# Designing a minibinder against a DUF4365 domain

A phenylalanine near the start of the chain stood out on this target, a DUF4365 domain-containing protein from the FCB group of bacteria. Side chains from the second and third helices of a 73-residue minibinder gathered around its ring. All structures and binding outcomes described here were computed, not measured.

Target sequence: MYIFEISAPRGFGEVWAHGHLKGLVPALQKPSKEIDPNYSGQYDFVMDKKIRIEVKASRAVDFESNEPLYVKALSSDSPKRFNMNFQQLKTYCCDVFIWVAVWRNEIKYWVLSSHEVENDANYSPGQHRGNEGEGQLHLNERNISQYDKYRVASDQLKSAIRKAYKRQMTQTAK

Starting binder: MSIKDKILLEIFKGLVREILEIKPNDKEIEEKAKKAYEDIFGKSPPPERLALMLLWLHDLYMEAKERKRKREQ

The predicted pose of the binder on its target:
């Protein structure tokens, strides 16, 4: 992956996160219409030929700062208040979300079912009714502990994805 | 920030100047970042540490690139 050919910060963050996760979980596969006939680019990975996975990455930044990213990005032991924004959470497009939160000194991972994201109290659905399921969620120092039950170590990601998928199937069963 | 992390950051600023002038490929950039870490810390960076280093190096690169563009206008 040619990470220094990508000039937009948001585009780089996505490419960086996808590359990092593929290294951690080699079982992640590129989606295709062969695996999912309805696939048209709406999620990031497939696992076990059936689990549709969306990845969202964000950085812990000093939300009161106007400085460049490398200055306003916080270490995990910083006493400063932080904000991490996860946008375009398309809960109808996937089974499992992987959230990748980046401090200056460490990376944290959460794995949630789409049902859990959609029904989370901090999830704000999309403002345009025609774009349902394109919401956002803001993590900060006050609410991040609410997600501790979804937090996993990097070497537990594969297992966590499978467990979240099982929860999604149970939570959405009729 | 540790003293070793501060030294690494300063080396990365020098590497950014090289990237702007020569535009090495990503593999060359990654190898140089790994070497800088190894010279300072005495061991290879763990995979997550390397991911963070490349992210911060890209941040520095984007900032330096914008500064250079404005100065040349």

The binder's third helix supplied most of the interface, reaching the target's F4, F12, W16, R59, Y70 and R104 through I107. Each mutant was made from, and compared with, the best design so far, called the incumbent. Substitutions were always in the binder.

## D26W and L60M

Binder D26, in helix 2, touched target Y2, I3 and F4 and hydrogen-bonded to the backbone of the latter two. Binder L60, in helix 3, rested on target Y70. Under this variant, the predicted interaction was disfavoured.

The methionine still reached Y70, but the tryptophan touched only F4, and binder I29 and L57 left that ring. The bulky indole may have crowded its neighbours.

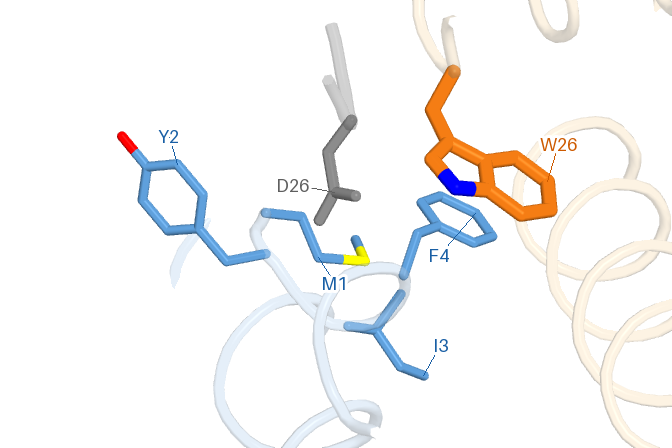
D26W beside target M1, Y2, I3 and F4, with the old side chain gray, the new one orange and target residues blue. These views use one predicted model apiece and draw its polar contacts as dashes; the text counts only contacts that most of the models share.

## D59E and L60E

Binder D59, in helix 3, formed a salt bridge with target R59 and, like L60, touched target Y70. Once both became glutamate, the modelled interaction was undermined.

Binder E59 kept the bridge but left Y70, while E60 hydrogen-bonded to the tyrosine. That bond may not have repaid the cost of drawing a charge out of water.

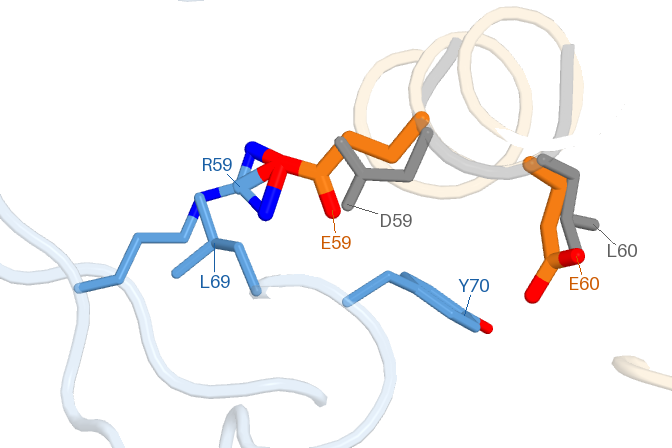
D59E and L60E with target R59, L69 and Y70.

## E48V and D59Y

Binder E48, in helix 3, touched target H20 and hydrogen-bonded to target Y109 and S154, while binder D59 held its salt bridge. Here the substitutions kept predicted binding roughly steady, and the incumbent stayed.

The valine only grazed the target, but the tyrosine spread across target L69, Y70, A73 and R104. Broader packing perhaps offset the lost polar bonds.

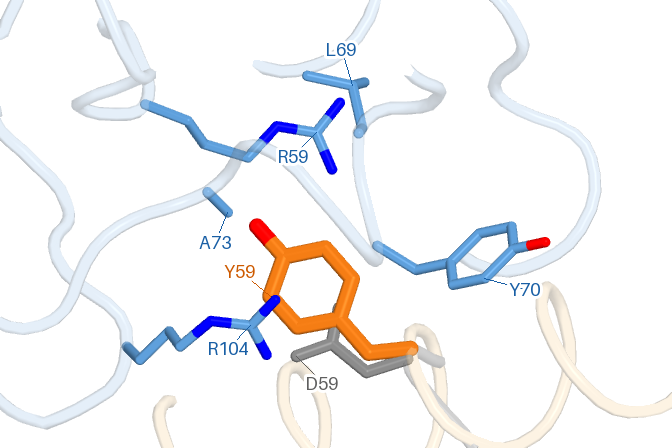
D59Y with target R59, L69, Y70, A73 and R104, the old binder laid onto the new pose.

## D26S and E48L

Binder D26 and E48 were hydrogen-bonded to the target's N-terminal backbone and its Y109/S154 pair, respectively. Replacing them boosted predicted affinity, and this mutant became the incumbent.

The serine touched only target Y2, and the leucine met target I107. Elsewhere, binder D5 formed a salt bridge with target R104, binder L52 also reached R104, and binder L9 met target Y70. Nonpolar packing and a shifted fit plausibly outweighed the lost hydrogen bonds.

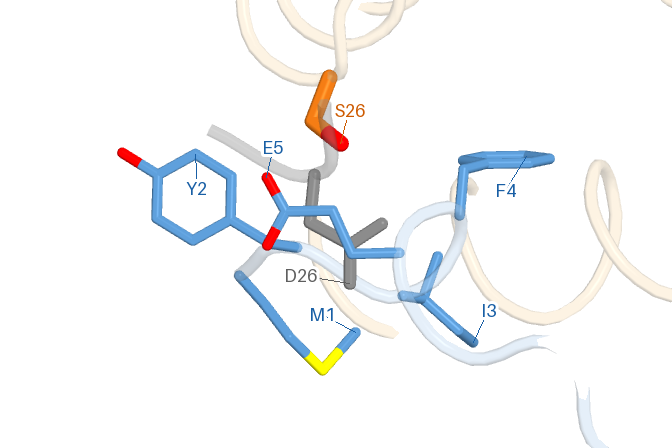
D26S beside target M1 through E5.

## L48E and R67F

Binder L48 lay against target I107, and binder R67, late in helix 3, skimmed target P68 and Y70. Basically, these substitutions pushed predicted binding downward.

The glutamate regained its bonds to target Y109 and S154, but binder D5 and L52 lost target R104, and the phenylalanine found no stable partner. This hinted that leucine suited position 48, although R67F could also have been responsible.

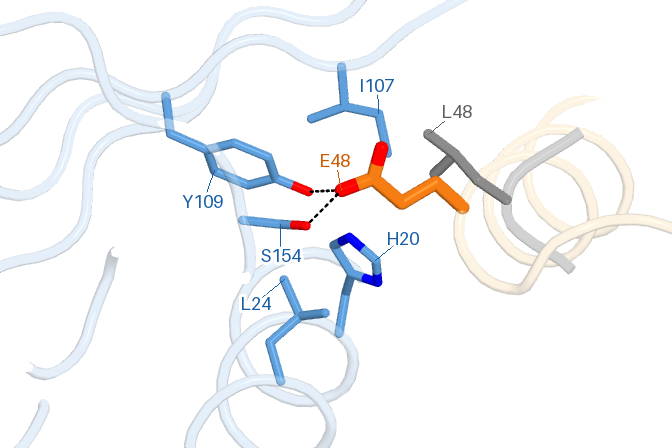
L48E with target H20, L24, I107, Y109 and S154.

## L9Y and R49L

Binder L9, in helix 1, touched target Y70, and binder R49, in helix 3, brushed target R104. With both substitutions in place, predicted binding fell.

The tyrosine reached target Y70 and V71, while the leucine hardly met the target. Binder W56 lost a hydrogen bond to Y70's backbone and binder D59 left that residue, so the larger ring may have disturbed its surroundings.

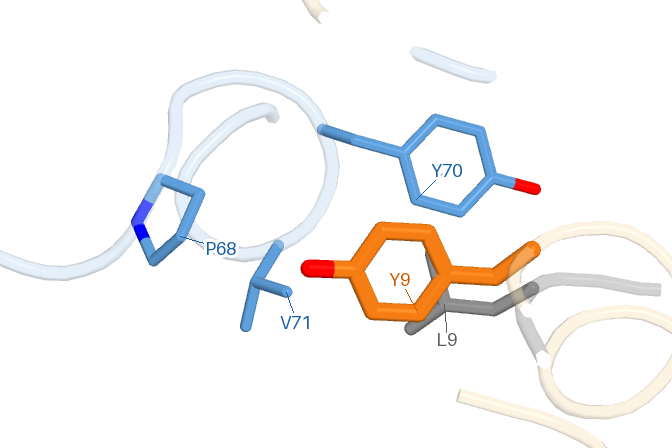
L9Y with target P68, Y70 and V71.

## S26H and I29L

In helix 2, binder S26 touched target Y2 and binder I29 touched target F4. Under this variant, the modelled interaction was strongly disfavoured.

Both new residues lay against F4, while binder H58 lost target F12 and binder D5 and L52 lost target R104. Like the earlier tryptophan, histidine may have crowded F4, though neither ring was tested alone.

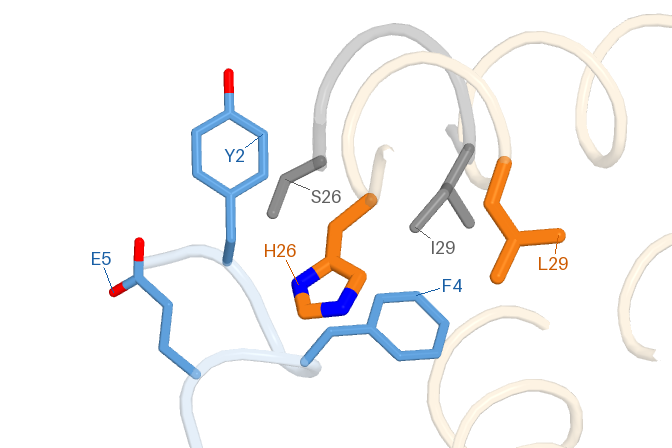
S26H and I29L with target Y2, F4 and E5.

## A51P and L54V

In helix 3, binder A51 grazed target W16, and binder L54 grazed target I3 and F4. Once these substitutions were made, the predicted interaction was weakened.

The proline contacted W16, adding a backbone hydrogen bond, and the valine met I3. However, binder D5, S26 and L48 lost their target partners. Proline and valine both form helices poorly, so helix 3 may have been distorted.

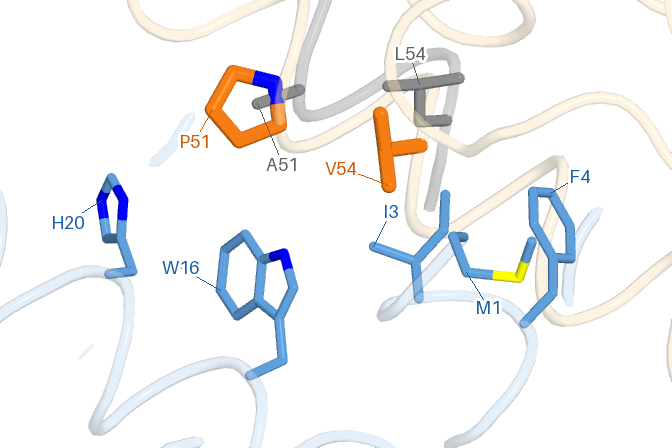
A51P and L54V with target M1, I3, F4, W16 and H20.

## M53I

Binder M53, in helix 3, had no lasting contact with the target. Here M53I raised predicted binding and was carried forward.

The isoleucine made no steady contact either. Binder R49 gained a hydrogen bond to the backbone of target R104, and binder M62 left target P9. The benefit was presumably indirect, perhaps through the binder's internal packing.

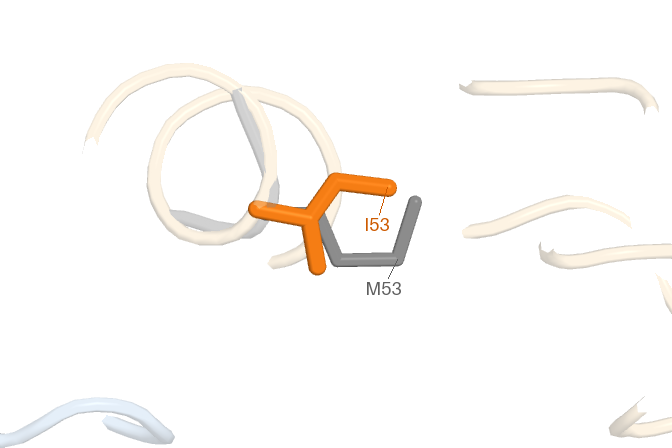
M53I, with no target residue close enough to draw.

## H58Y

Binder H58, in helix 3, lay against target I3 and F4. The H58Y substitution compromised predicted affinity.

The tyrosine kept those contacts and added target G11, but binder D5, R49 and L52 all lost target R104. The longer side chain may have tilted the binder away from that loop.

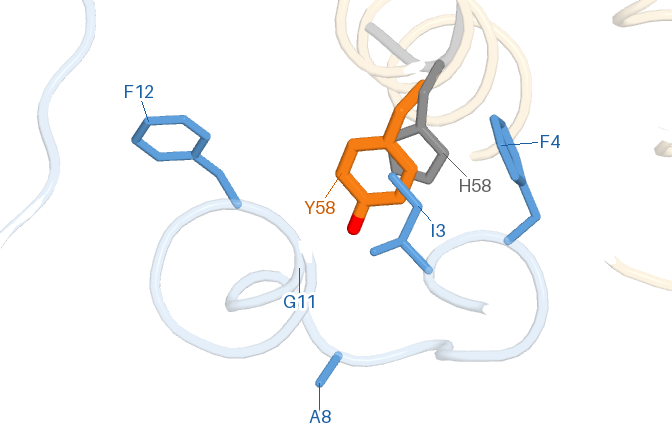
H58Y with target I3, F4, A8, G11 and F12.

## A51G and L60V

Binder A51 only brushed target W16, while binder L60 rested on target Y70. Basically, this pair pushed predicted binding upward, giving a new incumbent.

Both smaller residues kept their predecessors' contacts, while binder K13 reached target Y70 and binder M62 regained target P9. Less bulk may have allowed a closer fit, though neither substitution could be credited alone.

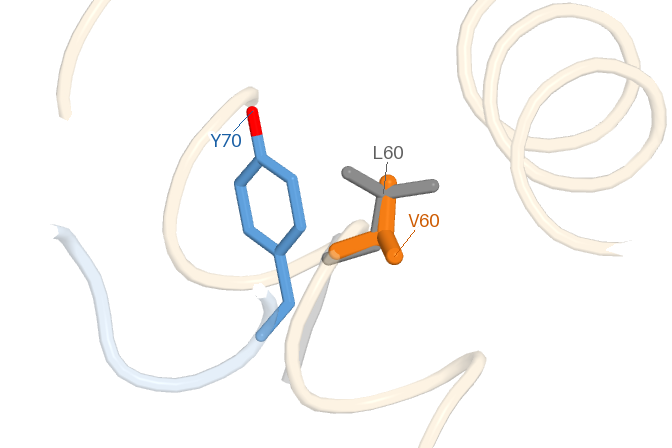
L60V beside target Y70.

## S26D

Binder S26 touched target Y2. With the original aspartate back in place, predicted binding stayed about level, and the serine was retained.

The aspartate kept Y2 and hydrogen-bonded to the backbone of target I3. Either small polar residue apparently served, suggesting that the earlier gain from D26S and E48L owed more to the leucine.

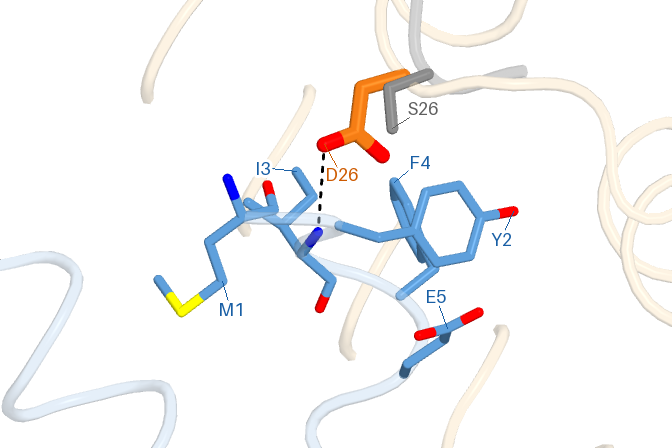
S26D beside target M1 through E5.

## E30A and L57V

Binder E30, in helix 2, skimmed target Y2, and binder L57, in helix 3, touched target F4. Under this variant, the predicted interaction was disfavoured.

The alanine made no stable contact, and the valine still met F4. The contacts explained little, though shorter valine may have covered the ring less well.

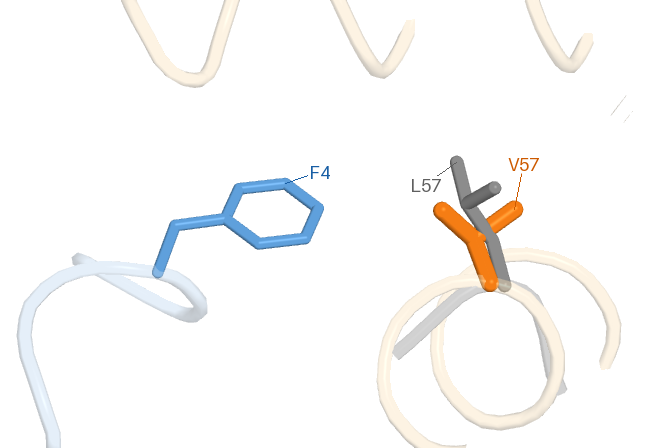
L57V beside target F4.

## D59M and Y61L

Binder D59 paired with target R59 and touched target L69 and Y70, while binder Y61, in helix 3, lay against target F4. Once both were replaced, the predicted interaction was severely undermined.

No reliable bound arrangement emerged, so new contacts could not be assigned. The mutant containing D59Y had tolerated losing the salt bridge, so lost charge alone seemed an incomplete explanation. Removing the aromatic partner of F4 may also have mattered.

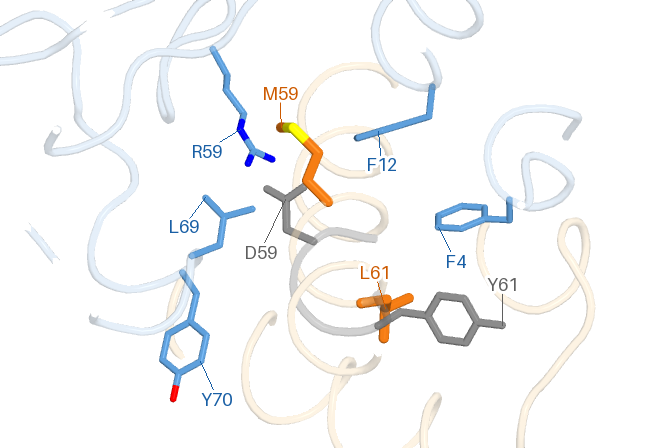
D59M and Y61L with target F4, F12, R59, L69 and Y70.

## L54K and V60L

Binder L54 lightly touched target I3, and binder V60 sat against target Y70. Here the substitutions lowered predicted binding sharply.

Again, the binder's placement was too uncertain to interpret. Leucine at 60 had served in earlier incumbents, so suspicion fell mainly on the lysine, which put a charge near the target's nonpolar I3 and F4.

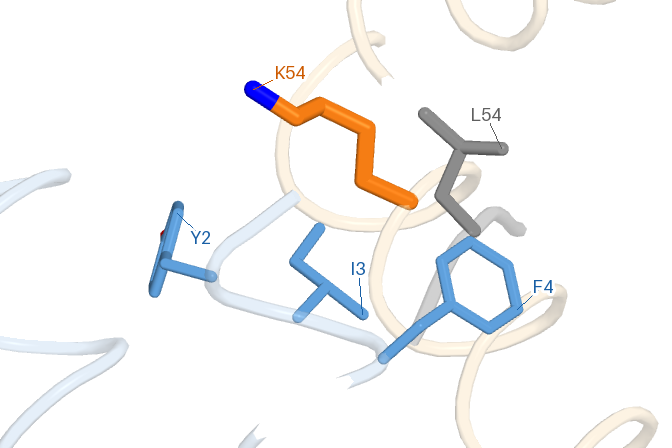
L54K beside target Y2, I3 and F4.

## The final design

The best design carried D26S, E48L, A51G, M53I and L60V. Its interface was modelled with confidence, and its predicted binding was far better than the starting binder's.

Final binder: MSIKDKILLEIFKGLVREILEIKPNSKEIEEKAKKAYEDIFGKSPPPLRLGLILLWLHDVYMEAKERKRKREQ

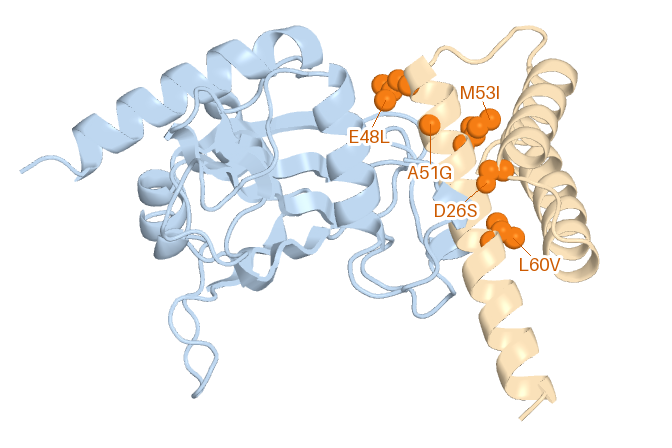
The final complex, with the target pale blue, the binder pale orange and side chains that differ from the start as orange spheres.

## What this target wants from a binder

The predictions favoured hydrophobic and aromatic packing along helix 3. Binder L57, H58 and Y61, helped by I29, surrounded target F4. Binder L48 met target I107, while L52 and L55, never varied, covered target W16. Binder L9, K13, W56, V60 and E63 gathered around target Y70.

Polar contacts complemented this packing. Binder D59 paired with target R59, although a mutant with tyrosine there held level. Binder D5 paired with target R104, a bridge lost in several mutants with weaker predicted binding.

The predictions also favoured serine or aspartate at binder position 26, isoleucine at 53, and glycine at 51 together with valine at 60. They argued against tyrosine at 58 and, less certainly because substitutions came in pairs, against rings at 9 or 26, proline at 51, charges at 54 or 60, and smaller side chains at 57 or 61.